The target was a bacterial protein annotated as "HicB-like antitoxin of toxin-antitoxin system domain-containing protein".

Target sequence: MLYPVHIEPGDATHAHGITVPDFPGCFSAADDWSEIPGKVQEVAEAHFADGEPMPGPSDLQRWVESRQYEGGFWLLVDIDRSRGSID

Starting nanobody, numbered sequentially along its chain: EVQLLESGGGEVQPGGSLRLSCAASGSTSESFFPSWYRQAPGKQREWVSTILAKGTTYYAESVKGRFTISRDNAKNTLYLQMSSLRAEDTAVYYCARQPVGRRSSPGPQIYWGQGTLVTVKP

All structures and outcomes below were computed, and remain plausible predictions that no experiment has checked.

## Variant 1

With T56K and Y58Q in CDR2, the nanobody ranked about level with the starting design, which was retained. Binder T56 had hydrogen-bonded to target E8; lysine formed a salt bridge there and reached the backbone of target E70. At position 58, glutamine kept tyrosine's packing against target F27 and Y69, left Q68 and hydrogen-bonded to T19. The pose shifted and binder F33 lost target S28, so gains and losses may have cancelled.

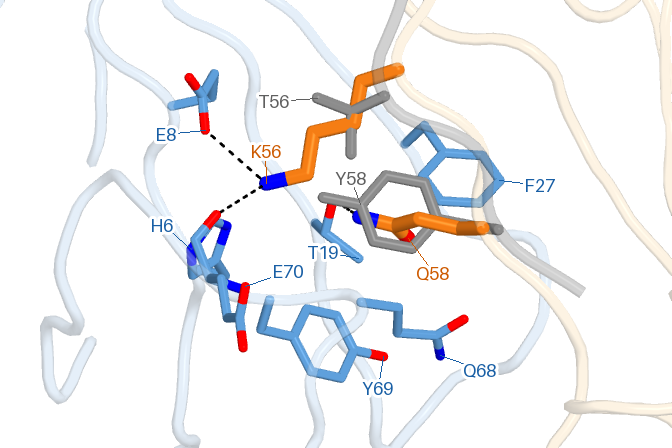
T56K and Y58Q near target E8, T19, F27 and E70, with old side chains gray, new ones orange and target residues blue. Each close-up shows one of several predicted models, with close polar atoms joined by dashes; the text follows the consensus of the predictions, so the two can differ.

## Variant 2

F33R in CDR1 and G101N in CDR3 ranked far worse and were discarded. Binder F33 had rested on target F27, S28 and A29, while binder G101 only grazed target D31. The variant could not be placed reliably, leaving its contacts unknown. Putting a charge against a largely nonpolar strand was a plausible cause, although neither edit was tested alone.

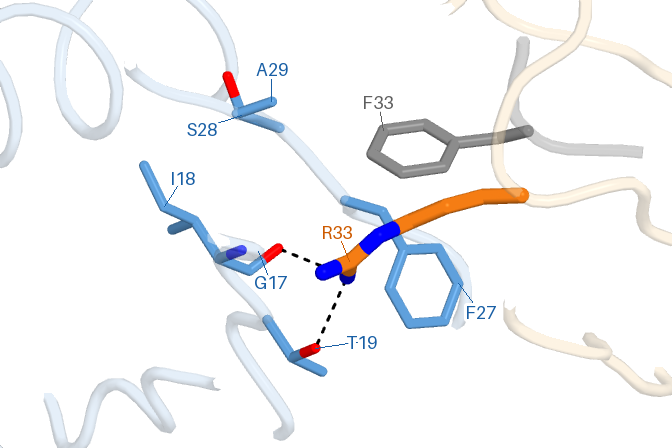
F33R beside target F27, S28 and A29.

## Variant 3

The CDR2 edits K54T and Y59S left the ranking essentially unchanged, and the starting design stayed. Binder K54 had lain against target E8 and H14 and hydrogen-bonded to the P9 backbone. Threonine preserved the packing but bonded to E8 instead. Binder position 59 went from a marginal contact with target Q68 to a backbone hydrogen bond, while the pose moved and binder A53 left target H14.

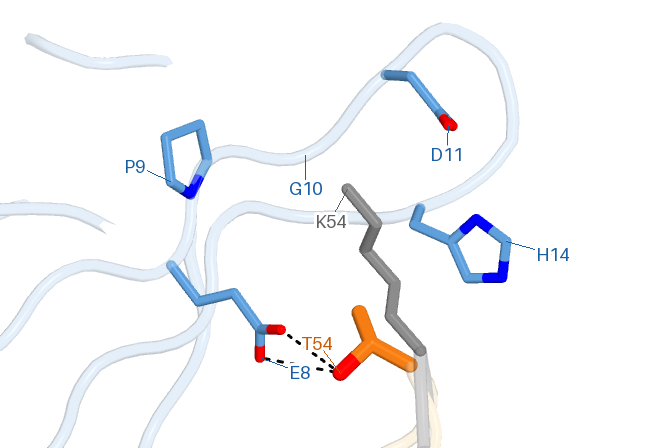
K54T with target E8, P9 and H14.

## Variant 4

L52F in CDR2 and R102L in CDR3 ranked better, and both entered the best design so far. Binder L52 had contacted target F27; in a shifted pose, phenylalanine also covered target G17, whose lack of a side chain may leave room for a ring. Position 102 traded its salt bridge with target D31 for a glancing contact with E42, and binder K64 gained a hydrogen bond to target S66. Broader packing could explain the gain, but the edits were not separated.

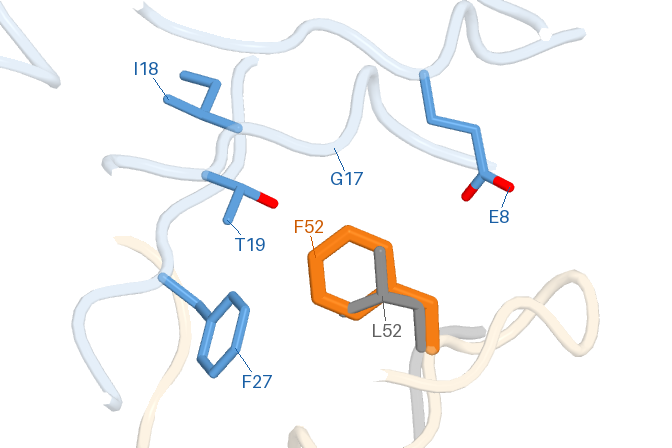
L52F near target G17 and F27.

## Variant 5

Together, K54H and Y59Q were inferior by the score and were dropped. In the best design so far, binder K54 formed a salt bridge with target D11 and a hydrogen bond to the P9 backbone. Histidine made neither, merely resting against target E8 and H14. Position 59 kept its backbone hydrogen bond to target Q68, suggesting that the cost lay in losing the long, charged lysine.

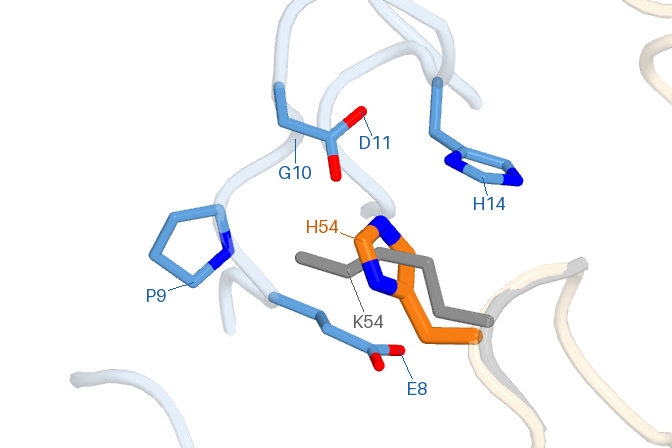
K54H alongside target E8, P9, D11 and H14.

## Variant 6

The CDR2 pair T50K and F52V was expected to hurt greatly and was not kept. Binder T50 and F52 had both leaned on target F27, with F52 also covering target G17. No dependable pose emerged for the variant. Lysine may have brought an awkward charge to this nonpolar patch, and valine may have been too small to cover it.

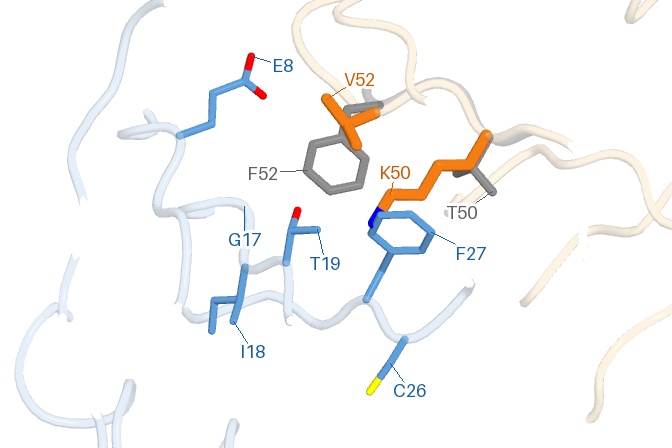
T50K and F52V laid onto the earlier design's pose, near target G17 and F27.

## Variant 7

T56R and Y58F proved superior by the score and were carried forward. Where threonine had offered a hydrogen bond, arginine lay along target E8, formed a salt bridge with it and bonded to the backbones of target Q68 and E70. Phenylalanine retained target F27 and Y69 and added T19. Binder F33 picked up target A29 as binder V100 left it, and the bond from binder K64 to target S66 disappeared. Compared with the lysine and glutamine of variant 1, this pair perhaps combined charge and packing more effectively, though the backgrounds differed.

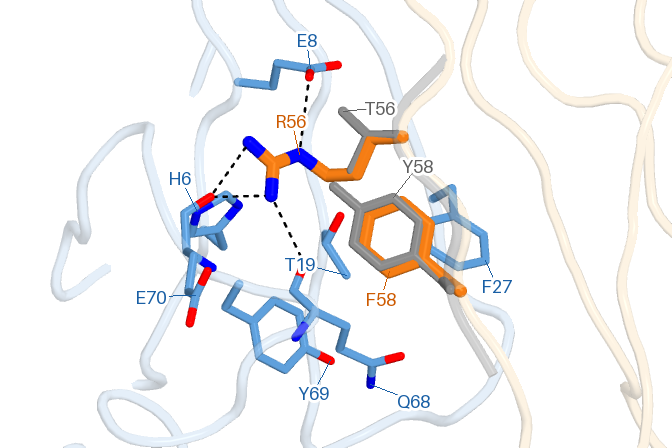
T56R and Y58F among target E8, T19, F27, Q68, Y69 and E70.

## Variant 8

R56K with Y59N ranked worse than the best design so far and was set aside. Lysine still reached the backbones of target Q68 and E70 but lacked the salt bridge to E8, hinting that arginine's broad guanidinium group spanned these partners more easily. Position 59 kept its backbone bond to target Q68. Elsewhere, binder F32 and F33 lost target A29, and binder K54 lost target E8.

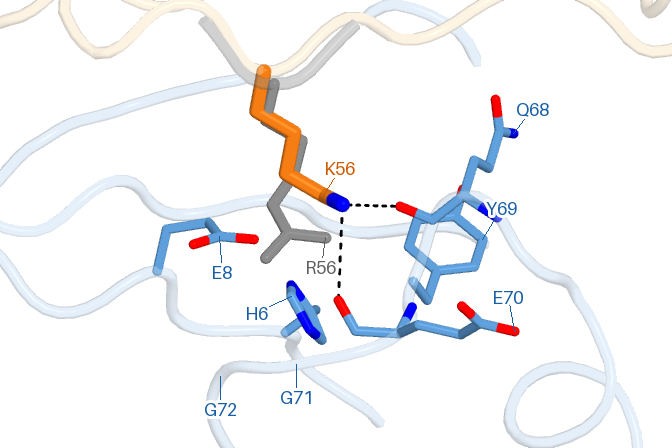
R56K with target E8, Q68 and E70.

## Variant 9

K54R and R56S were jointly expected to hurt, and neither was adopted. Arginine at 54 preserved the contacts with target P9, D11 and H14 and added a bond to the G10 backbone, but no longer packed against E8. Serine at 56 made only a hydrogen bond to target E8, giving up the salt bridge and backbone bonds. Its short reach may have contributed to the decline.

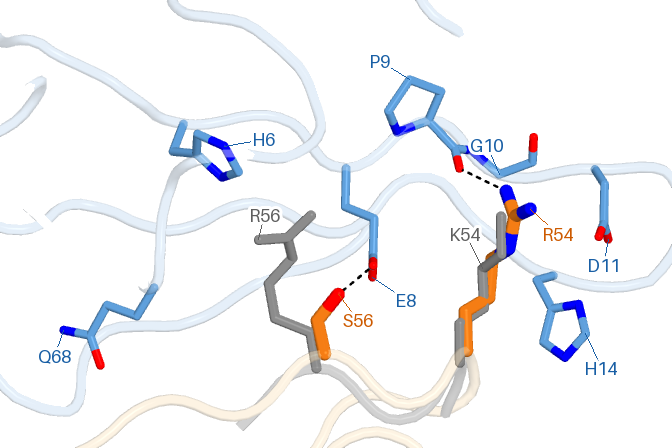
K54R and R56S near target E8, P9, G10, D11 and H14.

## Variant 10

The variant carrying F52W and K54Y ranked worse and was rejected. Tryptophan touched target E8, G17 and F27, just as phenylalanine had. Tyrosine retained only target H14, forfeiting E8 packing, the D11 salt bridge and the P9 backbone bond. Binder F33 and F58 also lost target A29 and T19, respectively. Removing the charge at 54 was again a plausible cost, though tryptophan's bulk could have mattered too.

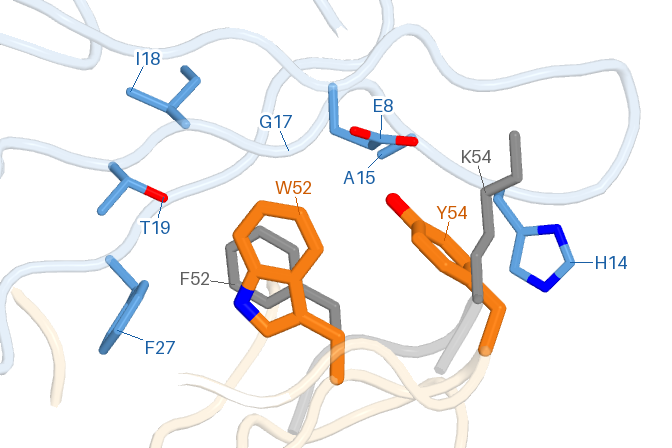
F52W and K54Y beside target E8, H14, G17 and F27.

## Variant 11

F32Y in CDR1, combined with R56G, was far inferior by the score and was discarded. Binder F32 had rested on target G17 and A29, whereas tyrosine found no lasting contact. Glycine scarcely reached target E8 and lost arginine's polar network. The pose changed, with binder V100 gaining target A29 and binder K54 losing target E8. Weakening the contacts of both loops at once may explain the size of the drop.

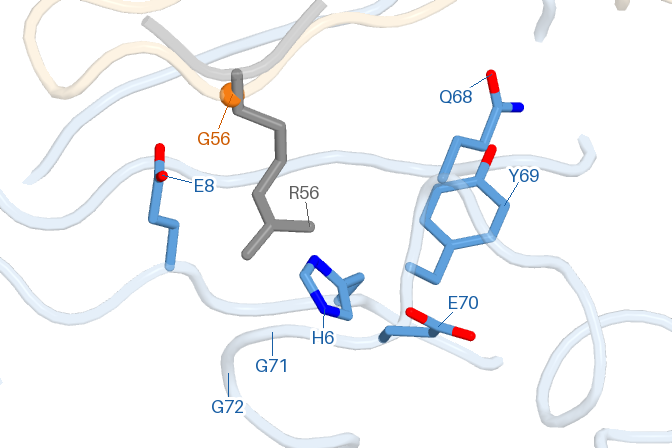
R56G near target E8, Q68 and E70.

## Variant 12

F33I and R56S ranked about the same as the best design so far, which stood. Isoleucine held target F27 and S28 but not A29, and serine again only hydrogen-bonded to target E8. Binder F32, K54 and F58 each lost some packing. However, binder Q98 gained a bond to the target F27 backbone and binder V100 met target A29. These CDR3 contacts may have compensated for the missing arginine.

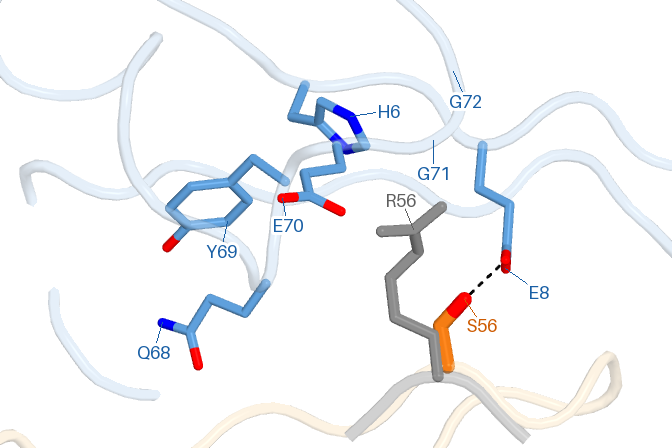
R56S alongside target E8, Q68 and E70.

## Variant 13

Paired with R103I in CDR3, R56S ranked worse, and both edits were dropped. Serine once more reduced arginine's network to a hydrogen bond with target E8, and binder K54 lost its packing there. Binder R103 had lain against target D31, while isoleucine only brushed target K39. The CDR3 gains of variant 12 were absent, which might account for the different outcome.

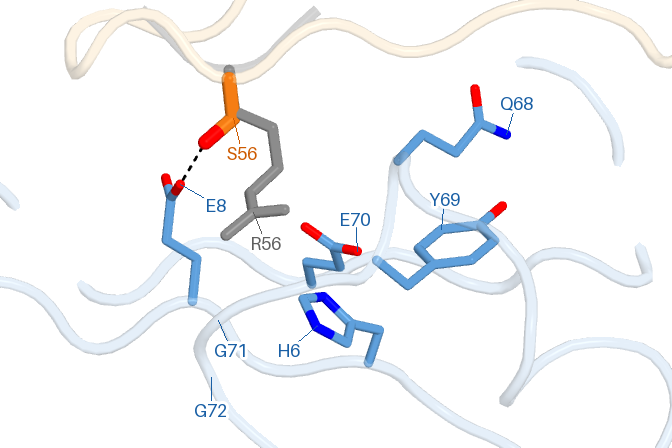
R56S with target H6, E8, Q68 and E70.

## Variant 14

The CDR3 edits G101R and L102R were expected to help and joined the best design so far. Neither old residue had made a stable target contact. Binder R102 now packed against the target helix at V43 and H47 and hydrogen-bonded to H47, instead of resuming its original pairing with target D31. Binder R101 sat near target K39, a like-charge approach that did not explain the gain.

Binder K64 and Q98 gained hydrogen bonds to target S66 and the G25 backbone, respectively. Binder V100 replaced F32 and F33 against target A29, and binder F52 left target E8. The helix contact was a plausible benefit, but neither edit was isolated.

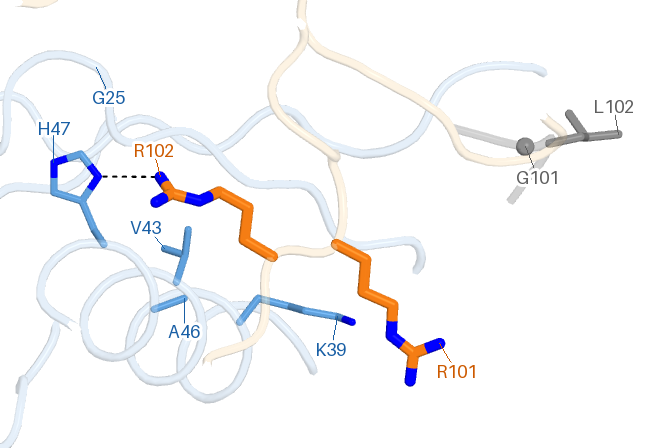
G101R and L102R near target K39, V43 and H47, with the old binder laid onto the new pose.

## Variant 15

T50I and R101S ranked far worse and were not retained. Isoleucine contacted target F27 as threonine had. Serine removed the like-charge pairing and only skimmed target A29, D31 and K39. These local changes did not explain the large drop. Although binder A53 and F58 gained target H14 and Q68, respectively, binder F33 came away from target F27 and S28, possibly the more important change.

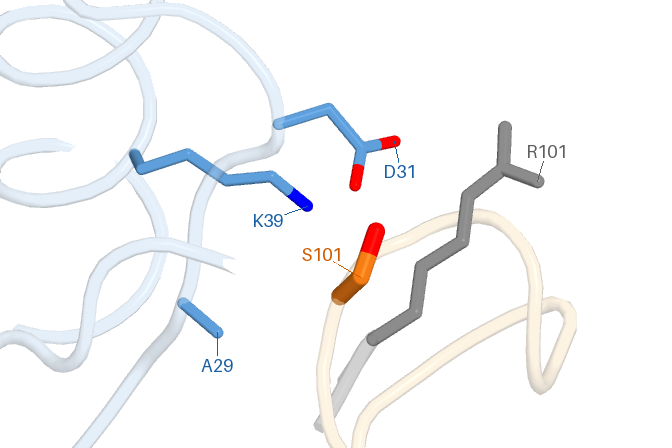
R101S near target A29, D31 and K39, with the old binder laid onto the new pose.

## Variant 16

By the score, F33V with F58V was far inferior, and the pair was rejected. Valine at 33 lost target S28 and hardly reached F27. Valine at 58 kept target F27 and Y69 but lost T19, and binder K64 no longer bonded to target S66. The smaller side chains probably covered too little of the surface around target F27.

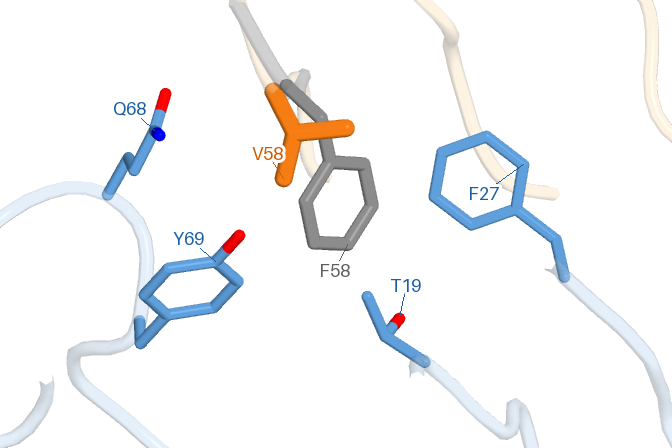
F58V beside target T19, F27 and Y69.

## The final design

Variant 14 was the best overall, ranking far better than the start with a confidently predicted interface. It carried L52F, T56R, Y58F and G101R, with position 102 restored to arginine.

Final sequence: EVQLLESGGGEVQPGGSLRLSCAASGSTSESFFPSWYRQAPGKQREWVSTIFAKGRTFYAESVKGRFTISRDNAKNTLYLQMSSLRAEDTAVYYCARQPVRRRSSPGPQIYWGQGTLVTVKP

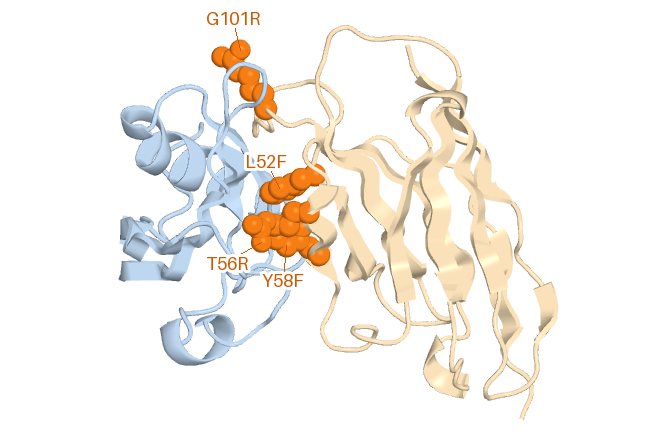
The whole final complex, with the target pale blue, the binder pale orange and side chains differing from the start as orange spheres.

## What the predictions favored

The predictions favored broad nonpolar cover around target F27, supplied by binder F33, framework W47, T50, F52 and F58. Phenylalanine suited positions 33, 52 and 58, although isoleucine at 33 was tolerated in one pairing. Beside this patch, they favored long, positive side chains: binder K54 against target D11 and the P9 backbone, and binder R56 linking target E8 to the Q68 and E70 backbones. In CDR3, arginines at 101 and 102 were favored together, with the latter reaching target V43 and H47. Binder position 59 bonded through its backbone with varied side chains.

The changes to avoid, all inferred from paired edits, were valine in place of the phenylalanines around target F27, added charge on that patch, and replacement of binder T50. Losing the charge at 54 was disfavored once it paired with target D11, and replacing binder R56 went without penalty only when new CDR3 contacts appeared and the pose held.